Researcher: What is the target?

Modeller: It is a response regulator receiver protein from Microvirga ossetica, possibly just one domain. The site is a patch of helices and neighbouring loops, mixing hydrophobic and polar side chains. All structures and binding outcomes here are computed rather than measured.

Researcher: The target sequence is: MDKTLPHVLVVESAEAALDYLQEHGSDVAMIFADIRLAGSMDGVQLAKAACTLWPTIRIVLTSGAAVDALDDLPDYVTFMPKPWRGLDVLIEAEKAVHQPQLPVS

The starting binder, a nanobody numbered sequentially along its chain, is: QVQLQESGGGLVQPGGSLRLSCSASGSGFRILGFGWYRQALGKQRELVANIPSSGNTNYIDSVKGRFTISRDNAKNMVYLQMNSLKPEDTAVYFCNAVVIIYGGRPYIDQYWGQGTQVTVSS

Co-folded model of the target and the binder:
């Protein structure tokens, strides 16, 4: 990902992402994360926290593994299986900027 | 384990005010954020407001300008100030906390209080 996507948080660890969101969550339109992340928590745990605490942020999770391992994903998560292209991510980022998710009622 | 305890519900006339409180107690956790939800008779539970540990609050449209969520991080408390109450605000109000649990491999979980009744009627 290059710096032309300023509203996208590309996640390297769930812990760092949560810390960033607590200070900058209003500036983020999309989270893009692999399900397998460095550290103690994975992308699914990150997605569950983010859906609850920052409900307008679009969440995209990616994985090389079969989709069936993802039965516990929140309804608001978009799954993008590998392989994907930069254009695929840009399309999701444009959706996030123009059609943000509504807060959970 | 985390325990949430609500207080401050009751009966109030339309136009009145109530302040709900919720305390989080226990050990081995870090709170990421609090929320207030409500469930009216015959309806699904709905978000009212939420507040991350630091950052922007969120409200549903029907309570904006009337309700204010706030928190005291030192005391692990969350509050909901409810002003200009209307009969349609009548519901059981639930406190919610999103937390990181420590003690083994850290994980994220949510906890709920037992709920407190708010009734707005003439």
């Amino acid at each position: 990902m290059d710096k032309t996507l300023p509203h996208v948080l590309v996640v390297e660890s769930a812990e760092a992402a949560l810390d960033y969101l607590q200070e900058h969550g209003s500036d983020v339109a999309m989270i893009f994360a692999d399900i397998r992340l460095a550290g103690s928590m994975d992308g699914v745990q990150l997605a569950k926290a983010a859906c609850t605490l920052w409900p307008t942020i679009r969440i995209v999770l990616t994985s090389g593994a079969a989709v069936d391992a993802l039965d516990d994903l929140p309804d608001y998560v978009t799954f993008m299986p590998k392989p994907w292209r930069g254009l695929d991510v840009l399309i999701e980022a444009e959706k996030a900027v123009h059609q943000p998710q509504l807060p959970v009622s | 384990q985390v325990q949430l305890q609500e207080s401050g519900g009751g009966l109030v006339q339309p136009g009145g005010s109530l302040r709900l409180s919720c305390s989080a107690s226990g050990s081995g956790f870090r709170i990421l954020g609090f929320g207030w939800y409500r469930q009216a008779l015959g309806k699904q539970r709905e978000l009212v407001a939420n507040i991350p540990s630091s950052g922007n609050t969120n409200y549903i449209d029907s309570v904006k300008g009337r309700f204010t969520i706030s928190r005291d991080n030192a005391k692990n408390m969350v509050y909901l100030q409810m002003n200009s109450l209307k009969p349609e605000d009548t519901a059981v109000y639930f406190c919610n906390a999103v937390v990181i649990i420590y003690g083994g491999r850290p994980y994220i979980d949510q906890y709920w209080g037992q709920g407190t009744q708010v009734t707005v009627s003439s």

In trial 1, the binder gets glutamine in place of Arg30 and threonine in place of Ser54. What happens?

Modeller: Predicted affinity is about the same, so the starting design remains the incumbent, the best so far. CDR1 loses its salt bridge to target Asp19, while Thr54 in CDR2 still hydrogen-bonds to target Gln22. The bridge seems dispensable, unless other shifts compensate.

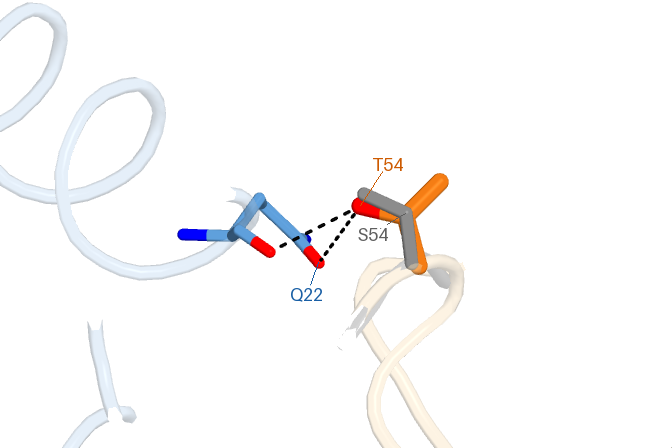
Threonine in place of Ser54 beside target Gln22, with the old side chain gray, the new orange and target residues blue. The close-ups each come from a single predicted structure, whose polar contacts are dashed; only those that persist from model to model count as bonds in the text.

Researcher: Trial 2 puts phenylalanine in place of Pro52 and serine in place of Pro106.

Modeller: This is a poorer predicted binder, with no reliable placement. The prolines, in CDR2 and CDR3, rest against target Trp54 and Ser40 respectively. Replacing them may loosen the loops.

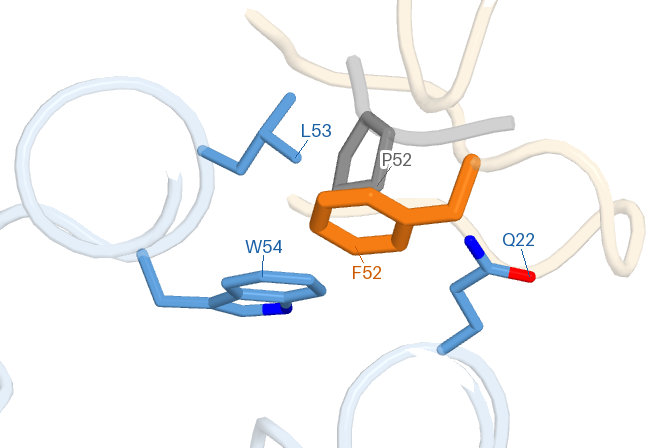
Phenylalanine in place of Pro52, with target Gln22, Leu53 and Trp54.

Researcher: And trial 3, with leucine in place of Asn58 and aspartate in place of Ile108?

Modeller: Predicted affinity is far lower, and the pose is uncertain. Asn58 in CDR2 only grazes the target, but Ile108 in CDR3 covers target Met41, Gln45 and Ala49. Burying a charge there is probably costly.

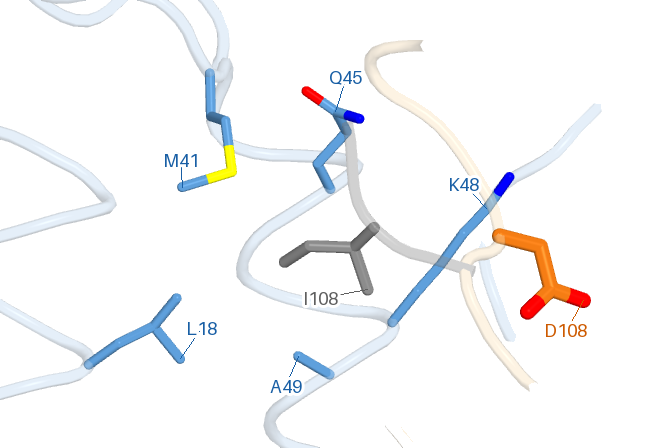
Aspartate in place of Ile108, laid onto the earlier pose, near target Met41, Gln45 and Ala49.

Researcher: Trial 4 has phenylalanine in place of both Leu32 and Asn50.

Modeller: It is a far poorer predicted binder, without a dependable pose. Leu32 in CDR1 contacts target Leu18, and Asn50 in CDR2 hydrogen-bonds to the backbone of target Thr52. Phenylalanine's ring cannot make that bond and may crowd either position.

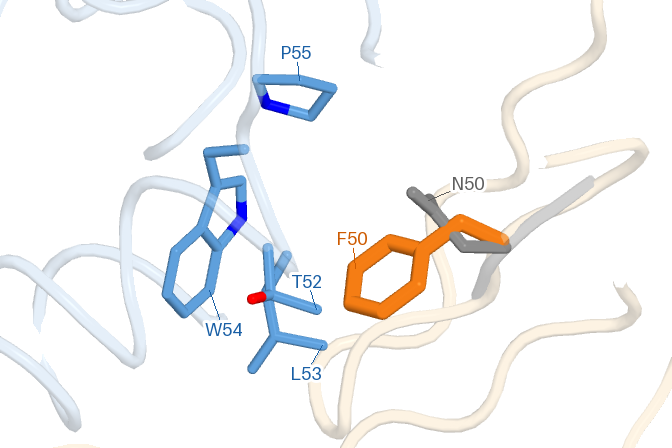
Phenylalanine in place of Asn50, laid onto the earlier pose, near target Thr52, Leu53 and Trp54.

Researcher: What about trial 5, valine in place of Ile108 and glutamate in place of Asp109?

Modeller: Predicted affinity is higher, and this becomes the incumbent. Val108 keeps target Gln45 and Ala49, trades Met41 for Lys48, and hydrogen-bonds to Gln45 through its backbone. A shorter hydrophobic side chain may let CDR3 sit closer. Position 109 makes no lasting contact either way, though an indirect contribution is possible.

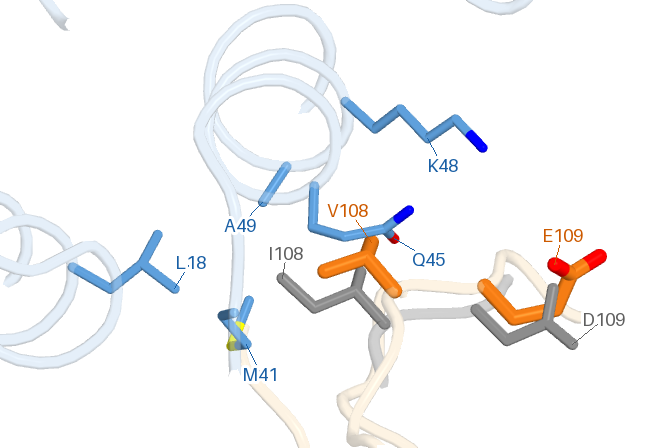
Valine in place of Ile108 and glutamate in place of Asp109, with target Gln45, Lys48 and Ala49.

Researcher: Trial 6 uses histidine in place of Leu32 and aspartate in place of Ser53.

Modeller: The result is a far poorer predicted binder that cannot be placed with confidence. In the incumbent, both backbones hydrogen-bond to target Gln22. A polar ring beside target Leu18, or a new charge in CDR2, could upset that arrangement.

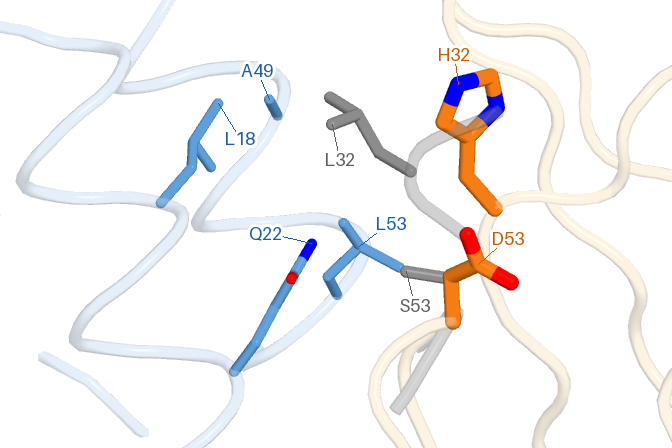
Histidine in place of Leu32 and aspartate in place of Ser53, with target Leu18 and Gln22.

Researcher: In trial 7, we have phenylalanine in place of Gly33 and tryptophan in place of Pro106.

Modeller: Predicted affinity is far lower, leaving the pose unresolved. Gly33 in CDR1 just brushes target Leu53, and Pro106 lies against target Ser40. One or both spots may lack room for a large ring.

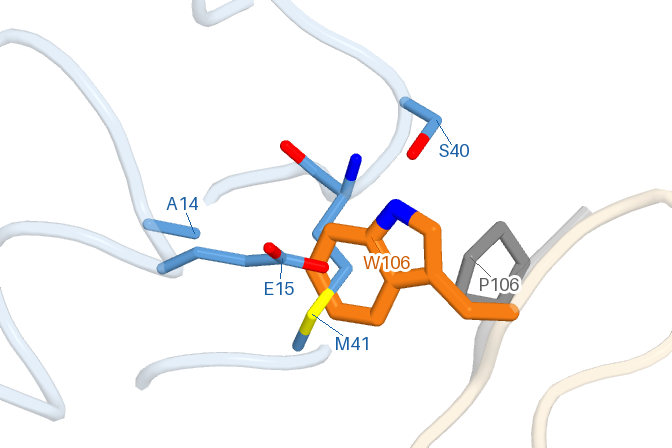
Tryptophan in place of Pro106, laid onto the earlier pose, near target Glu15, Ser40 and Met41.

Researcher: How does trial 8 fare, with aspartate in place of Gly33 and lysine in place of Asn96?

Modeller: It is a far poorer predicted binder, with no trustworthy pose. The original residues lightly touch target Leu53 and Thr52, which offer no countercharge. Both replacements of Gly33 add bulk, so space may be tight there, though neither comes alone.

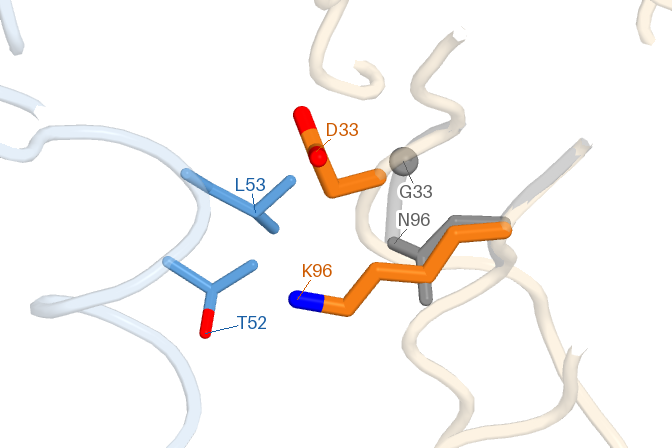
Aspartate in place of Gly33 and lysine in place of Asn96, laid onto the earlier pose, near target Thr52 and Leu53.

Researcher: Trial 9 combines phenylalanine in place of Pro52 with asparagine in place of Ser54.

Modeller: Predicted affinity is lower. Phe52 reaches beyond target Trp54 to Gln22 and Leu53, and Asn54 adds a hydrogen bond to target Glu23. However, binder Arg30 loses its salt bridge, and Leu32 and Asn50 lose hydrogen bonds. The ring may be displacing its neighbours.

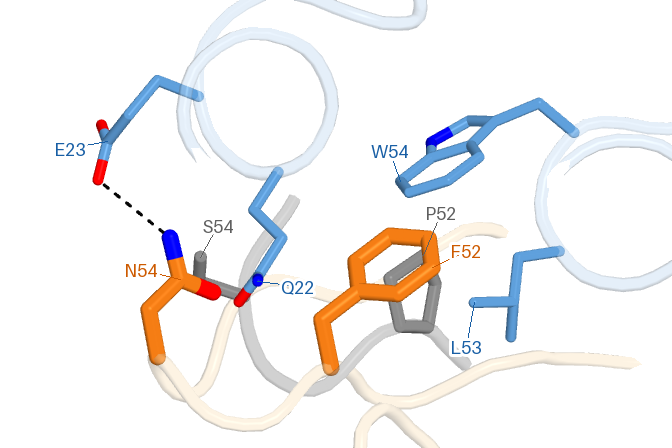
Phenylalanine in place of Pro52 and asparagine in place of Ser54, with target Gln22, Glu23, Leu53 and Trp54.

Researcher: For trial 10, it is histidine in place of Leu32 and phenylalanine in place of Val98.

Modeller: That makes a far poorer predicted binder, of uncertain pose. Val98 in CDR3 nestles against target Ala49, Thr52 and Leu53, where a ring may not fit. Histidine, also present in trial 6, could equally be responsible.

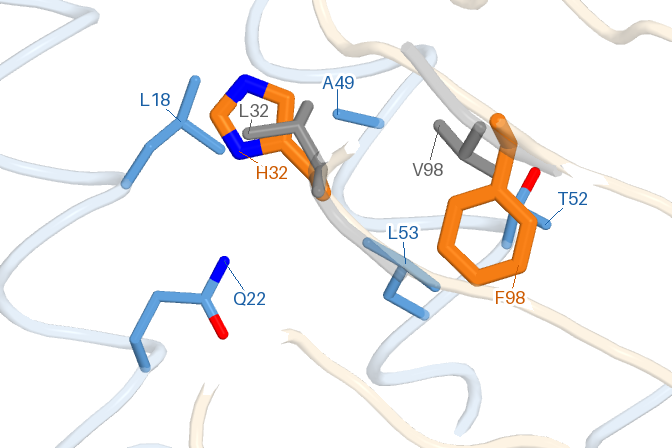
Phenylalanine in place of Val98 and histidine in place of Leu32, laid onto the earlier pose, near target Leu18, Thr52 and Leu53.

Researcher: Trial 11 brings alanine in place of Pro52 and histidine in place of Tyr107.

Modeller: Predicted affinity is essentially unchanged, and the incumbent stays. Ala52 still meets target Trp54, so proline's ring seems unnecessary. His107 in CDR3 engages target Gln45 more than tyrosine does, without a net gain.

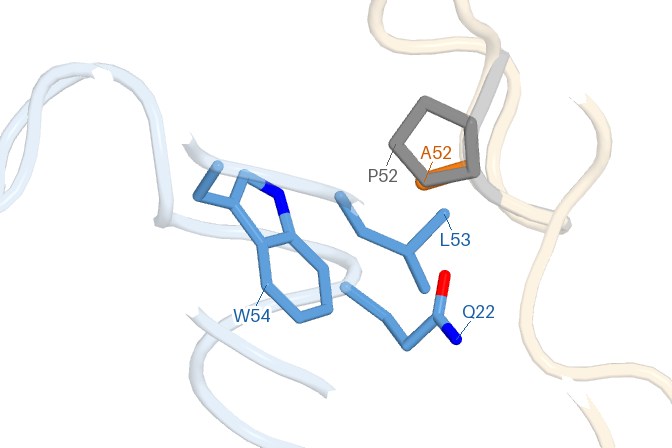
Alanine in place of Pro52, with target Gln22, Leu53 and Trp54.

Researcher: And asparagine in place of Leu32 with isoleucine in place of Val98, in trial 12?

Modeller: Predicted affinity is far lower, and no convincing pose emerges. Asparagine removes the hydrophobic partner of target Leu18, while even isoleucine's extra carbon might crowd target Thr52 and Leu53. The two effects cannot be separated.

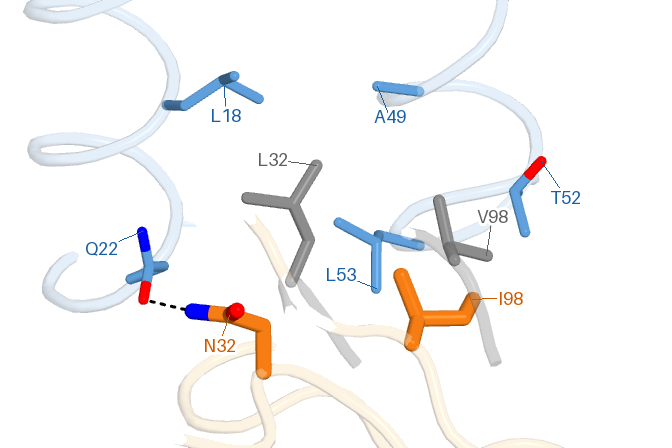
Isoleucine in place of Val98 and asparagine in place of Leu32, with target Leu18, Thr52 and Leu53.

Researcher: Trial 13 tests glycine in place of Asn58 and methionine in place of Pro106.

Modeller: This one is a poorer predicted binder. Gly58 gives up a faint contact with target Leu53. Met106 only skims target Glu15 and Ser40, suggesting that a long hydrophobic chain finds little to hold at this polar edge.

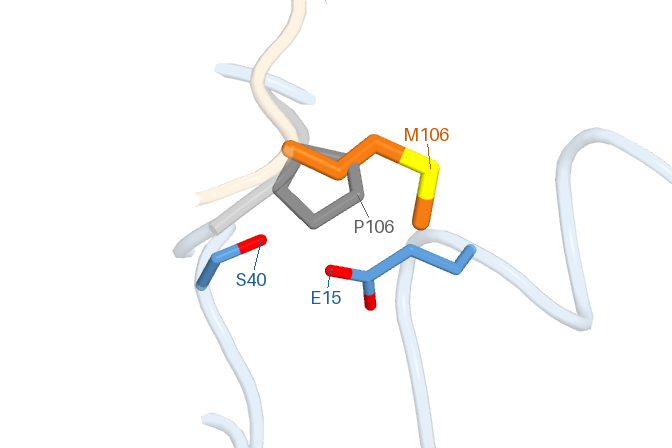
Methionine in place of Pro106, with the old binder laid onto the new pose, near target Glu15 and Ser40.

Researcher: What comes of trial 14, methionine in place of Phe34 and aspartate in place of Pro106?

Modeller: It is a better predicted binder and takes over as incumbent. Asp106 hydrogen-bonds to target Ser40 through both side chain and backbone, the latter plausibly using the amide hydrogen that proline lacks. This may outweigh repulsion from target Glu15. Position 34 in CDR1 has no persistent contact before or after, but could influence the loop.

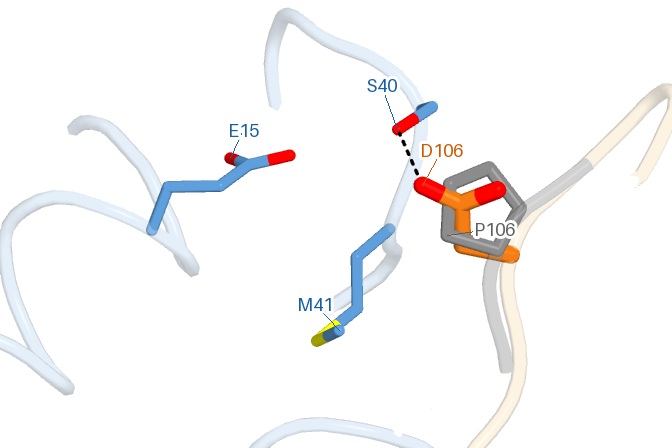
Aspartate in place of Pro106, with target Glu15, Ser40 and Met41.

Researcher: Trial 15 places leucine in place of Pro52 and lysine in place of Asn56.

Modeller: Predicted affinity is higher, giving a new incumbent. Leu52 spans target Gln22, Leu53 and Trp54 as phenylalanine does, perhaps with less crowding. In CDR2, Asn56's hydrogen bond to target Ser26 gives way to Lys56 lying along target Glu23 and bonding to its backbone. Either mutation could be responsible.

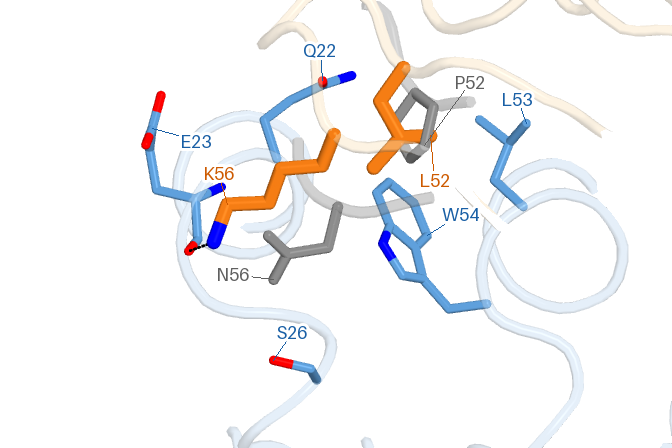
Leucine in place of Pro52 and lysine in place of Asn56, with target Gln22, Glu23, Ser26, Leu53 and Trp54.

Researcher: Trial 16 has leucine in place of Ser53 and glutamine in place of Asp106.

Modeller: It is a comparable predicted binder, so the incumbent holds. Both positions lose side-chain hydrogen bonds but keep their backbone bonds, to target Gln22 and Ser40. Relief of the repulsion from target Glu15 may offset the losses. Binder Arg105 also gains a salt bridge to target Asp42, while Arg30 loses its own.

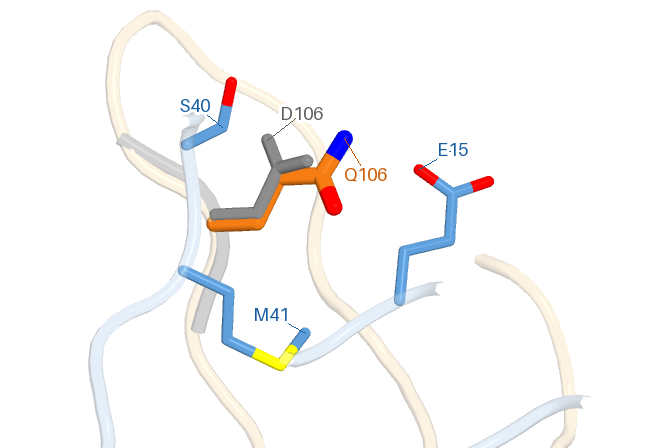
Glutamine in place of Asp106, with target Glu15, Ser40 and Met41.

Researcher: And trial 17, valine in place of Leu32 and tyrosine in place of Gln110?

Modeller: Predicted affinity is lower. Tyr110 in CDR3 retains a hydrogen bond to target Thr52 and adds contact with Lys48. But the shorter Val32 no longer reaches target Leu18, and binder Asp106 and Val108 slip off target Met41. That lost hydrophobic contact may explain the drop.

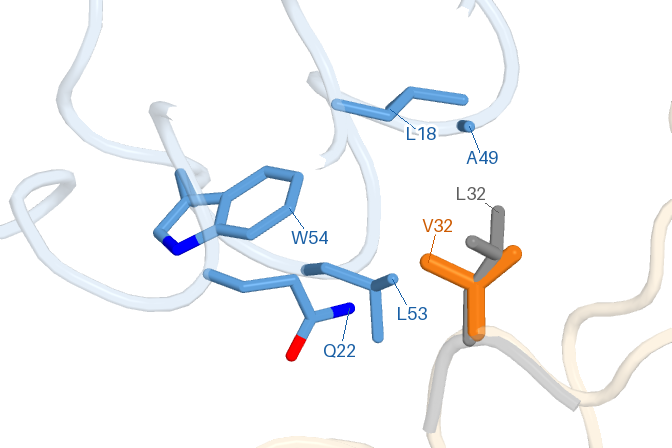
Valine in place of Leu32, with target Leu18, Gln22 and Leu53.

Researcher: Which design is best overall?

Modeller: The one from trial 15, carrying Met34, Leu52, Lys56, Asp106, Val108 and Glu109. It is a far better predicted binder than the start, with a moderately confident interface. Its sequence is: QVQLQESGGGLVQPGGSLRLSCSASGSGFRILGMGWYRQALGKQRELVANILSSGKTNYIDSVKGRFTISRDNAKNMVYLQMNSLKPEDTAVYFCNAVVIIYGGRDYVEQYWGQGTQVTVSS

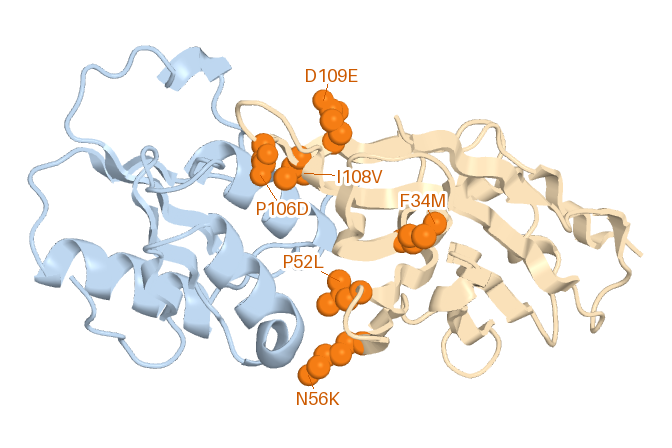
The final complex, with the target pale blue, the binder pale orange and side chains that differ from the start as orange spheres.

Researcher: So what does this target want from a binder?

Modeller: The predictions favor aliphatic side chains of the right size: Leu32 against target Leu18 and Leu53, Leu52 against Leu53 and Trp54, Val98 against Thr52 and Leu53, and Val108 against Met41, Gln45 and Ala49. Around these, they favor backbone hydrogen bonds from binder positions 32, 53 and 54 to target Gln22, lysine at 56 beside target Glu23, and aspartate or glutamine at 106 to bond with target Ser40.

They disfavor replacing binder Leu32, enlarging Gly33 or Val98, phenylalanine at 50 or 52, bulky hydrophobic residues at 106, and a negative charge at 108. Because the mutations come in pairs, each of these preferences is an inference.